A binder for this site has to suit two kinds of surface at once. One part is a run of helix and loop with an aromatic ring and several small or nonpolar side chains, which reward close, water-excluding contact. Mixed in with it are charged side chains of both signs, which reward an opposite charge and penalize a matching one. The target is an inositol monophosphatase family protein, perhaps only one domain of it, and the binder is an antibody Fv with a heavy chain (HC) and a light chain (LC). Structures and outcomes alike were computed: a score from a structure prediction model, not an assay, decided how each variant fared.

Target sequence: MTQRLHLVFGGELVTPERTEFKNVDDIHIVGMFPDYQSAHDAWKAEAQRTVDNAHMRYFIAHIHRLRDEEAEASPTEELG

Starting antibody, HC then LC: VH: EVKLVESGGGLVQPGGSLRLSCATSGFTFGDYHMAWVRQPPGKALEWLAFIFRAAYEGTTDYSASVKGRFTISRDNSQSILYLQMNTLRAEDSATYYCARLEVGPGSYVYWGQGTLVTVSA VL: QVLMTQTPLSLPVSLGDQASISCRSSQSLLNSKGNNKLEWYLQKPGQSPKLLIYKASNRASGVPDRFSGSGSGTDFTLKISRVEAEDLGVYYCFQSLDFPRTFGGGTKLEIK

Computed backbone of the complex, before any changes:
């Protein structure tokens, strides 16, 4: 199985319906993960932890696509 | 005025299936996390299932008692919450409530009136 | 799973009495922000549950000040300073720290 790196990150958004961070310096880098499932598990743990704050959002970035000629635009589960 | 109305309850045999609906109005449904809670007659409330708001693209959580048998889902265009109940057992007999999670307190302030499910041979 | 234990199961009172209901969790409900994720709900006969207290001690909108919540960590108390007829029903504590969420077993407040 080829390693497919995913970055999980998040933080407080300016408004719940947009993806602009209130303060880029405060973005929480959760980690880099070797497959989608491990990234999704980490992402979900943060979504659960922050469920009662509408401004907190977490995202999965498909980092493996930056090095891959077959990388076409595919939506992450959450847009970044 | 926020309204939640459950429907779809009834009598069903063990092993059967039933789908509950929670029709909502008076708020932007897709902006809210939603839950199902049940109460067997004369017994305590039991939290069952949770679905995150629309931005979380169908993310859910379940109690151990129903995981694998029940499926919570939402239709954000029609503002309806669902609970698909499969492989029903006698212990699933209860009044089923839907509830909306409030941002800030993180608590359930708005509830429906409930719909009764009876699982009996 | 977070186990929530309520005592007593039944609490007979006279109108005007003070009432006290206990809730204990199997693990601390204190989150990283210093908030106790503990709620109290009242279910009156024939009605849906209603939120009374959130974050252990904050009264929900419209809840009379004769209701007060206290406690931290694993031990929590709901007090009613002077019980009125509309206070009768079943009280539930509820943890909102971890998934899955869990209710306590309930305490029935009833007239002697």
């Amino acid at each position: 199985m080829t390693q497919r790196l995913h970055l999980v990150f998040g933080g407080e958004l300016v408004t719940p319906e947009r993806t602009e961070f209130k303060n880029v310096d405060d973005i929480h880098i959760v980690g880099m993960f070797p497959d989608y499932q491990s990234a999704h598990d980490a992402w979900k743990a943060e979504a659960q932890r922050t469920v009662d704050n509408a401004h907190m959002r977490y995202f999965i970035a498909h980092i493996h696509r930056l090095r891959d000629e077959e990388a076409e635009a595919s939506p992450t589960e959450e847009l970044g | 005025e926020v309204k939640l109305v459950e429907s779809g309850g009834g009598l069903v045999q063990p092993g059967g299936s039933l789908r509950l609906s929670c029709a909502t109005s008076g708020f932007t449904f897709g902006d809210y996390h939603m839950a199902w809670v049940r109460q067997p007659p004369g017994k305590a409330l039991e939290w069952l299932a949770f679905i995150f708001r629309a931005a979380y693209e169908g993310t859910t959580d379940y109690s151990a008692s129903v995981k694998g048998r029940f499926t919570i889902s939402r239709d954000n265009s029609q503002s309806i919450l669902y609970l698909q109940m499969n492989t029903l057992r006698a212990e699933d007999s209860a009044t089923y409530y839907c509830a909306r999670l409030e941002v800030g307190p993180g608590s359930y302030v708005y509830w429906g009136q409930g719909t009764l499910v009876t699982v009996s041979a | 799973q977070v186990l929530m234990t309520q005592t007593p199961l039944s609490l007979p009172v006279s109108l005007g009495d003070q009432a006290s209901i206990s809730c204990r969790s199997s693990q601390s409900l204190l989150n990283s922000k210093g908030n106790n994720k503990l709620e109290w709900y009242l279910q009156k006969p024939g009605q849906s549950p209603k939120l009374l207290i959130y974050k252990a001690s904050n009264r929900a909108s419209g809840v009379p000040d004769r209701f007060s919540g206290s406690g931290s960590g694993t031990d929590f108390t709901l007090k009613i300073s002077r019980v009125e007829a509309e206070d009768l029903g079943v009280y539930y504590c509820f943890q909102s720290l971890d998934f899955p969420r869990t209710f306590g077993g309930g305490t029935k407040l009833e007239i002697k």

Residues are numbered sequentially along each chain, not by an antibody scheme. In the starting model, HC F50 and F52 in CDR-H2 lay against target V51, and F52 also reached A47 and Q48. HC D61, in the framework, formed a salt bridge with target K44, while LC K37 in CDR-L1 formed one with target D52. Each variant below was built on the reference, meaning the best design so far.

The first variant carried three substitutions: Y to W at HC position 56 in CDR-H2, G to A at HC position 104 in CDR-H3, and F to Y at LC position 99 in CDR-L3. It was far less likely to bind, by the model, so the reference stayed as it was. HC Y56 had rested on target W43, A47 and R57, with a side-chain hydrogen bond to the backbone of M56. LC F99 had covered Q48, and HC G104 had made only slight contact with D52. The variant's contacts were not reliably placed, so they cannot explain the drop.

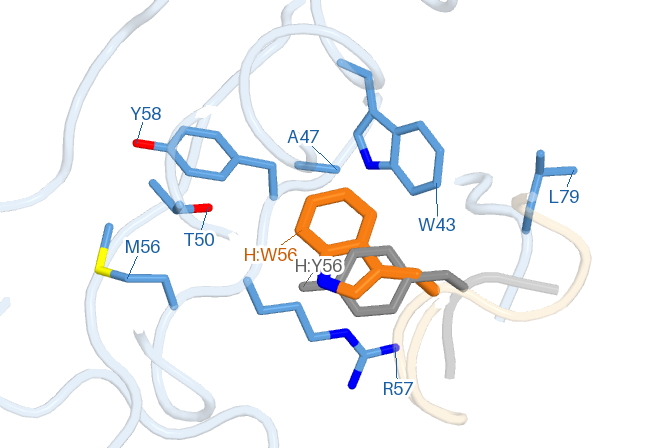
Y to W at HC position 56, old side chain gray and new one orange, with target residues including W43, M56 and R57 in blue. Throughout, dashed lines are the polar contacts of just the one model drawn; the description keeps to bonds found in a majority of the models.

Next came a single substitution, S to D at LC position 32 in CDR-L1. The variant was superior by the score and became the reference. S32 had made no steady contact with the target, whereas D32 formed a salt bridge with target R49. The new pairing of opposite charges is the likely reason.

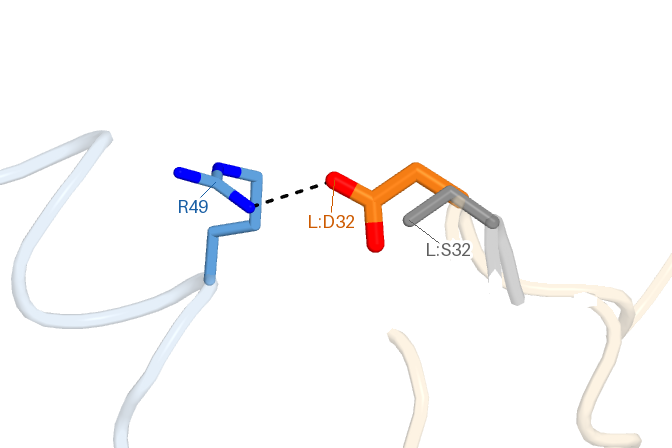
S to D at LC position 32, with target R49.

Three substitutions followed together: Y to M at HC position 56, V to F at HC position 103 in CDR-H3, and D to G at LC position 98 in CDR-L3. The modelled interface improved, and all three were carried forward. M56 kept only W43 of the old tyrosine's contacts. F103 reached target D52, N53 and A54, where V103 had touched A54 alone, and HC R53 now also lay against A54. LC position 98 had no steady contact before or after. The broader reach of F103 may have helped, but the three were not separated.

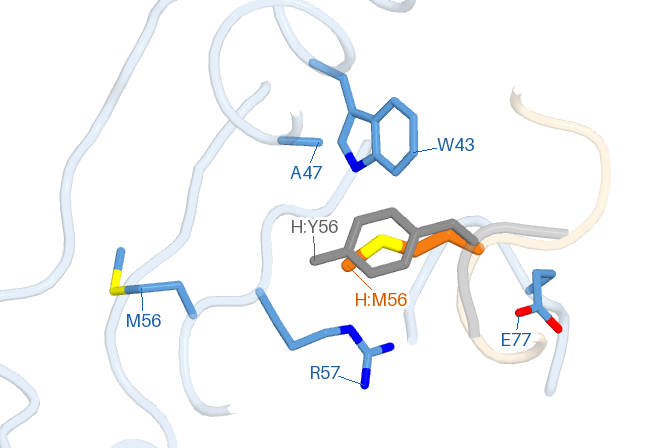
Y to M at HC position 56, with target W43, A47, M56 and R57 among the residues drawn.

Another variant combined L to F at HC position 101, G to L at HC position 106, both in CDR-H3, and F to N at LC position 99. It was far inferior by the score, and the reference was kept. F101 gained contact with target V51 and D52, where L101 had only grazed V51. L106 lost the slight contact G106 had with D52. LC F99 had by now covered both Q48 and V51, but N99 merely brushed Q48. HC H33 also lost its hydrogen bond to the backbone of V51. Small, polar asparagine probably made a poor replacement for the phenylalanine ring, though the blame may be shared.

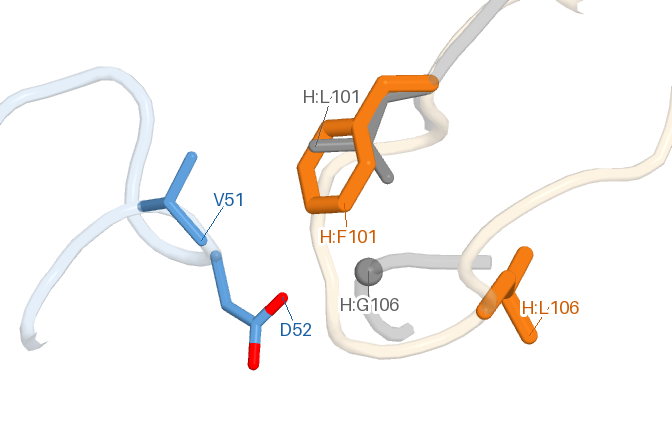
L to F at HC position 101 and G to L at HC position 106, with target V51 and D52.

R to M at HC position 53 and A to V at HC position 54, both in CDR-H2, were then joined by F to Y at LC position 99. By the model, this variant was far less likely to bind, and none of it was kept. HC R53 had held the backbone of target A54 through its side chain and lain against that residue, despite sitting near the like-charged R57. M53 kept only a faint touch on R57. HC position 54 had no steady contact either way, and Y99 still covered Q48 but not V51. Methionine cannot replace arginine's hydrogen bond, a plausible part of the loss.

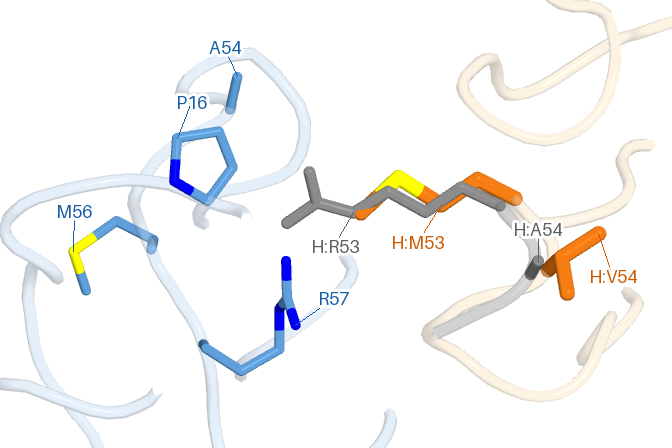
R to M at HC position 53 and A to V at HC position 54, with target P16, A54, M56 and R57.

The next pair was A to K at HC position 55 in CDR-H2 and G to S at HC position 104. The modelled interface deteriorated badly, and the reference stood. K55 gained a side-chain hydrogen bond to the backbone of target P16, where A55 had only skimmed R57. S104, however, lost the backbone-to-backbone hydrogen bond that G104 made with D52, and HC R53 lost its contact with A54. Those losses probably outweighed the gain, but the pair cannot be split.

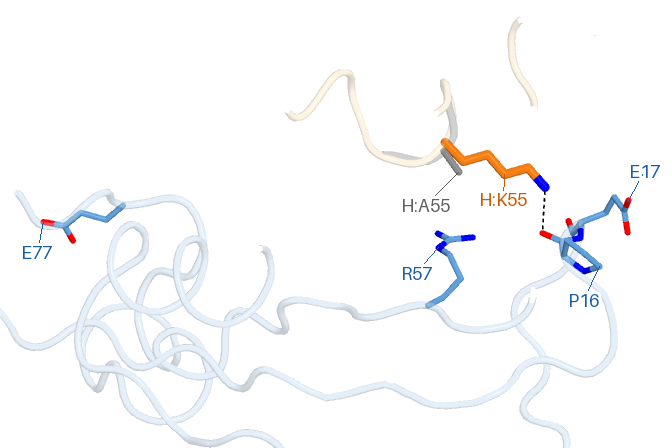
A to K at HC position 55, with target P16, E17, R57 and E77.

L to M at HC position 101 was tried with F to L at HC position 103. The result was inferior by the score and was not adopted. M101 rested on target V51 and D52, more than L101 had managed. L103 kept A54 but gave up D52 and N53, and HC R53 drew off A54. A likely reason is that leucine, lacking the ring, covered less of the loop.

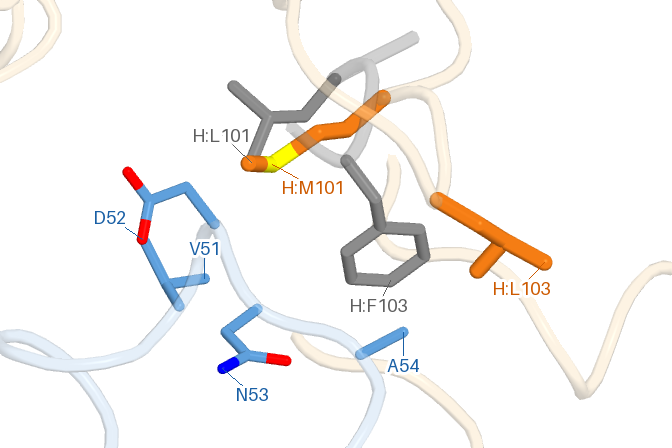
L to M at HC position 101 and F to L at HC position 103, with target V51, D52, N53 and A54.

A variant with L to K at HC position 101 and D to E at LC position 32 was less likely to bind, by the model, and the reference was unchanged. Both new side chains found partners: K101 formed a salt bridge with target D52, and E32 kept the one with R49 while adding contact. Yet HC F103 lost D52 and N53, and R53 lost A54. The added charge pairing apparently did not repay the lost loop contacts.

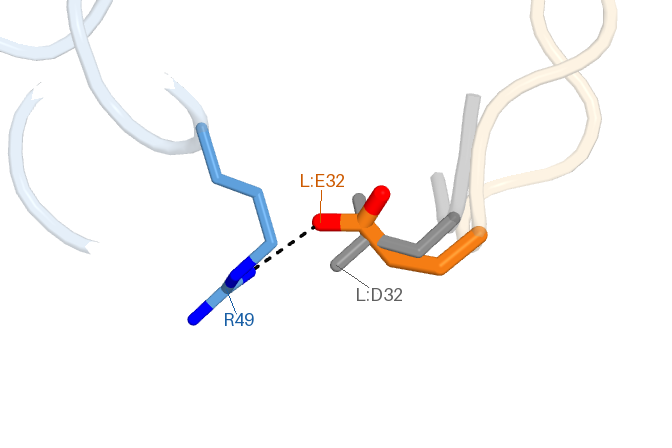
D to E at LC position 32, with target R49.

L to H at HC position 101 was then tested alone. The score fell, and leucine stayed. H101 just grazed target D52 instead of V51, and the backbone hydrogen bond between HC G104 and D52 disappeared. Histidine is more polar than leucine, so it was probably a weaker partner for nonpolar V51.

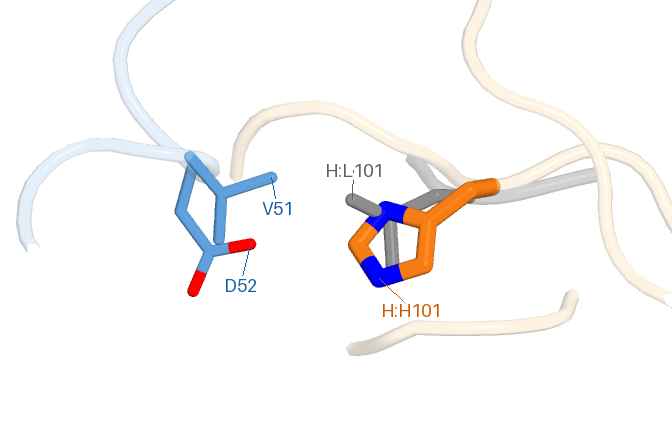
L to H at HC position 101, with target V51 and D52.

Two CDR-H3 substitutions came next: F to L at HC position 103 and P to G at HC position 105. This variant was far inferior by the score and was set aside. L103 again held target A54 but not D52 or N53. Position 105 merely skimmed D52 before and after. HC H33 lost its hydrogen bond to the V51 backbone, and R53 its contact with A54. Glycine is more flexible than proline, which may have added to the damage, but the pair hides each share.

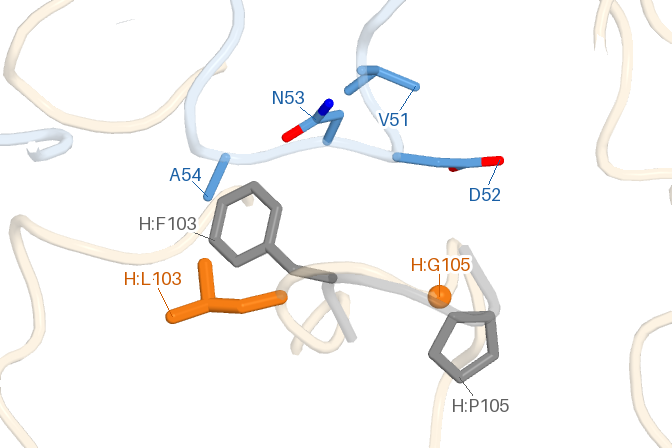
F to L at HC position 103 and P to G at HC position 105, with target V51, D52, N53 and A54.

F to L at HC position 50 in CDR-H2 was a lone substitution. The modelled interface neither improved nor deteriorated noticeably, so F50 remained. L50 touched target V51 only lightly, where F50 had rested firmly on it, but HC R53 gained a hydrogen bond to the backbone of M56. That gain may have offset the thinner contact.

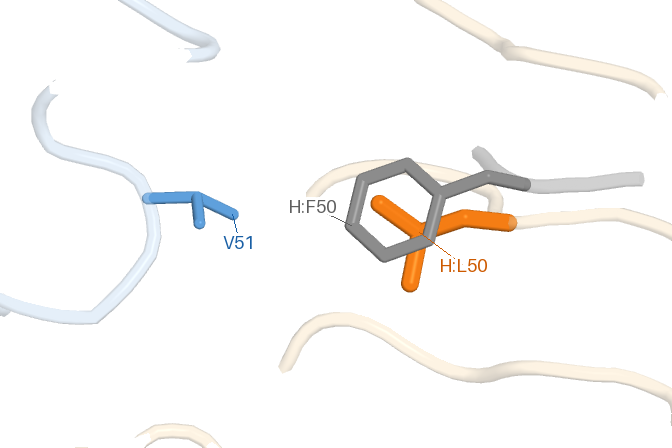
F to L at HC position 50, with target V51.

S replaced L at HC position 101, again alone. The variant was less likely to bind, by the model, and the reference held. Leucine's light touch on target V51 vanished, and serine made no steady contact. A small polar side chain probably had little to offer nonpolar V51.

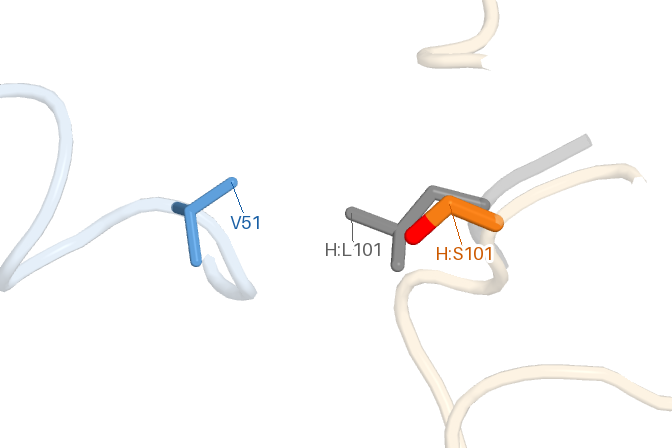
L to S at HC position 101, with target V51.

F to V at HC position 103 was paired with F to G at LC position 99. The pair was far inferior by the score and was dropped. V103 kept target A54 but not D52 or N53, and G99 only brushed Q48. LC K55 gained a salt bridge with D52 and LC R101 a hydrogen bond to Q48, but HC H33 and R53 lost their hydrogen bonds to the backbones of V51 and A54. Removing two aromatic rings at once probably cost more contact than the new polar links returned.

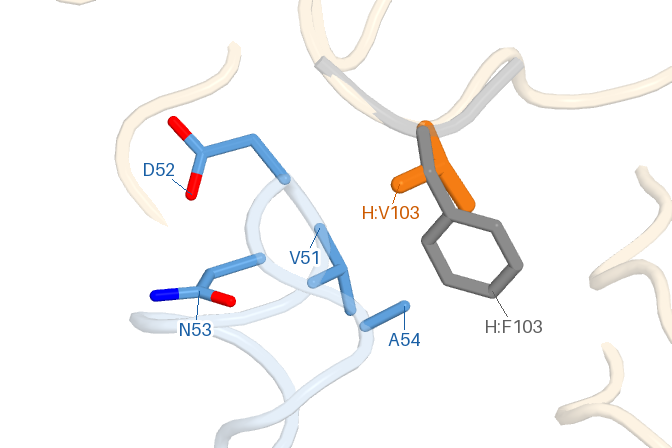
F to V at HC position 103, with target V51, D52, N53 and A54.

F to Y at HC position 52 and A to V at HC position 55, both in CDR-H2, were made together. The modelled interface improved, and both entered the reference. Y52 stayed against target A47 and V51 but let go of Q48, while V55 rested on R57, which A55 had only skimmed. The larger side chain at 55 may account for the gain, though neither substitution was tested alone.

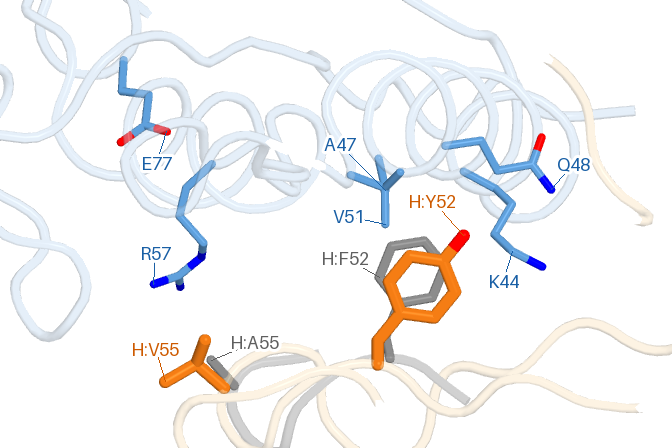
F to Y at HC position 52 and A to V at HC position 55, with target residues including A47, Q48, V51 and R57.

F to D at LC position 99 was a single substitution. It was inferior by the score, and F99 was retained. D99 kept only a faint touch on target Q48 and lost V51, even as HC R53 gained a hydrogen bond to the M56 backbone. A charged side chain is probably a poor match for nonpolar V51.

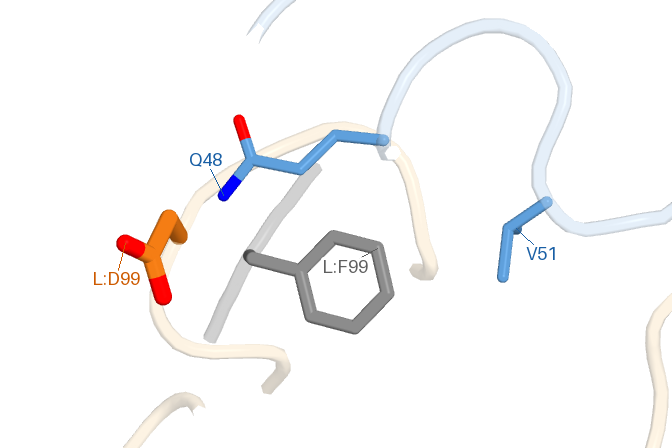
F to D at LC position 99, with target Q48 and V51.

Three substitutions were then combined: M to Y at HC position 56, F to L at HC position 103, and D to R at LC position 32. By the model, the variant was less likely to bind, and the reference was unchanged. Y56 touched target R57 as well as W43, but L103 made only light contacts along the loop. R32 lay against R49 with the same charge, replacing a salt bridge with a likely repulsion. How much each contributed is unknown.

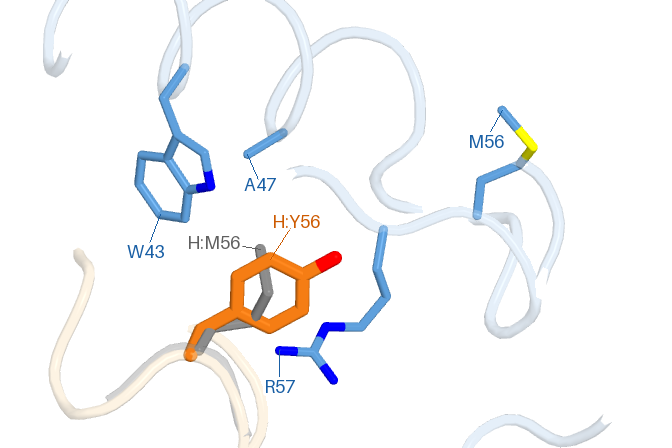
M to Y at HC position 56, with target W43, A47, M56 and R57.

K to D at LC position 37 in CDR-L1 stood alone. The score was about level with the reference, which kept K37. D37 lost the salt bridge with target D52, whose charge it shares, but LC K55 formed one instead. That replacement may explain the even result.

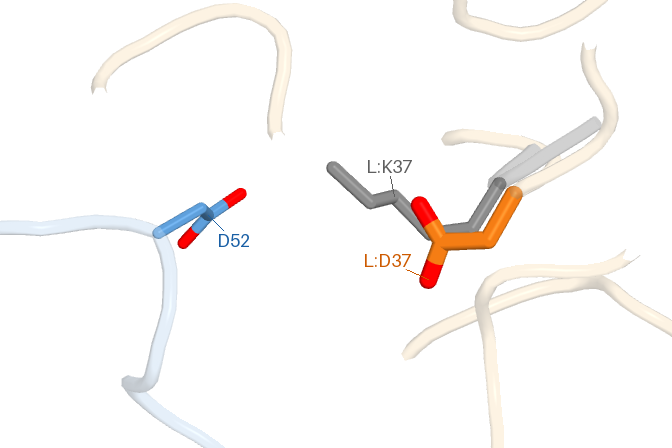
K to D at LC position 37, with target D52.

The last substitution was F to Y at HC position 103. By the model, binding was about as likely as before, and F103 stayed. Y103 rested on the same target residues, D52, N53 and A54. Both side chains are aromatic and similar in size, which fits the tie.

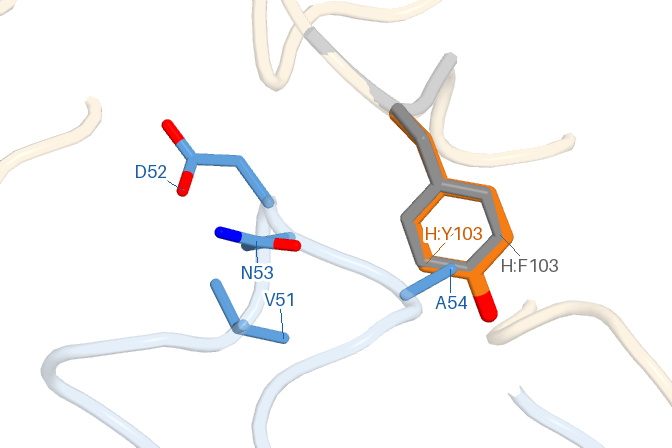
F to Y at HC position 103, with target V51, D52, N53 and A54.

The best design overall was therefore the reference set by the pair at HC positions 52 and 55, on top of the earlier gains. It was predicted to be far superior to the starting antibody.

Final antibody, HC then LC: VH: EVKLVESGGGLVQPGGSLRLSCATSGFTFGDYHMAWVRQPPGKALEWLAFIYRAVMEGTTDYSASVKGRFTISRDNSQSILYLQMNTLRAEDSATYYCARLEFGPGSYVYWGQGTLVTVSA VL: QVLMTQTPLSLPVSLGDQASISCRSSQSLLNDKGNNKLEWYLQKPGQSPKLLIYKASNRASGVPDRFSGSGSGTDFTLKISRVEAEDLGVYYCFQSLGFPRTFGGGTKLEIK

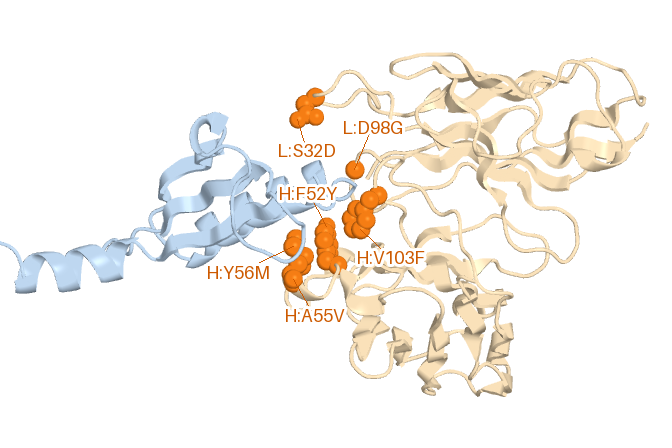
The whole final complex, target pale blue and binder pale orange, with side chains that differ from the start as orange spheres.

Taken together, the predictions favor an aromatic side chain at HC position 103 against the target loop D52 to A54. Phenylalanine and tyrosine scored alike there, while leucine and valine covered less, though always alongside other substitutions. At HC position 101 they favor leucine beside V51: histidine and serine each scored worse alone, and the larger or charged replacements failed only in combinations. LC position 99 appears to want phenylalanine over Q48 and V51. Aspartate alone was worse there, and tyrosine, asparagine and glycine appeared only in poorer combinations.

Charge matters most clearly at LC position 32, where aspartate opposite R49 helped by itself; arginine there is best avoided, and glutamate showed no advantage in its one pairing. Near D52, a lysine at LC position 37 is useful but replaceable, since LC K55 can take over. HC D61 held K44 throughout and was never varied. In CDR-H2, the predictions favor keeping arginine at HC position 53 for the A54 backbone, and tolerate leucine at position 50. They also support methionine at 56 against W43, tyrosine at 52 and valine at 55 beside R57, but only as parts of successful combinations. Glycine at HC position 104 seems worth keeping for its backbone link to D52, although its replacements were never tested alone.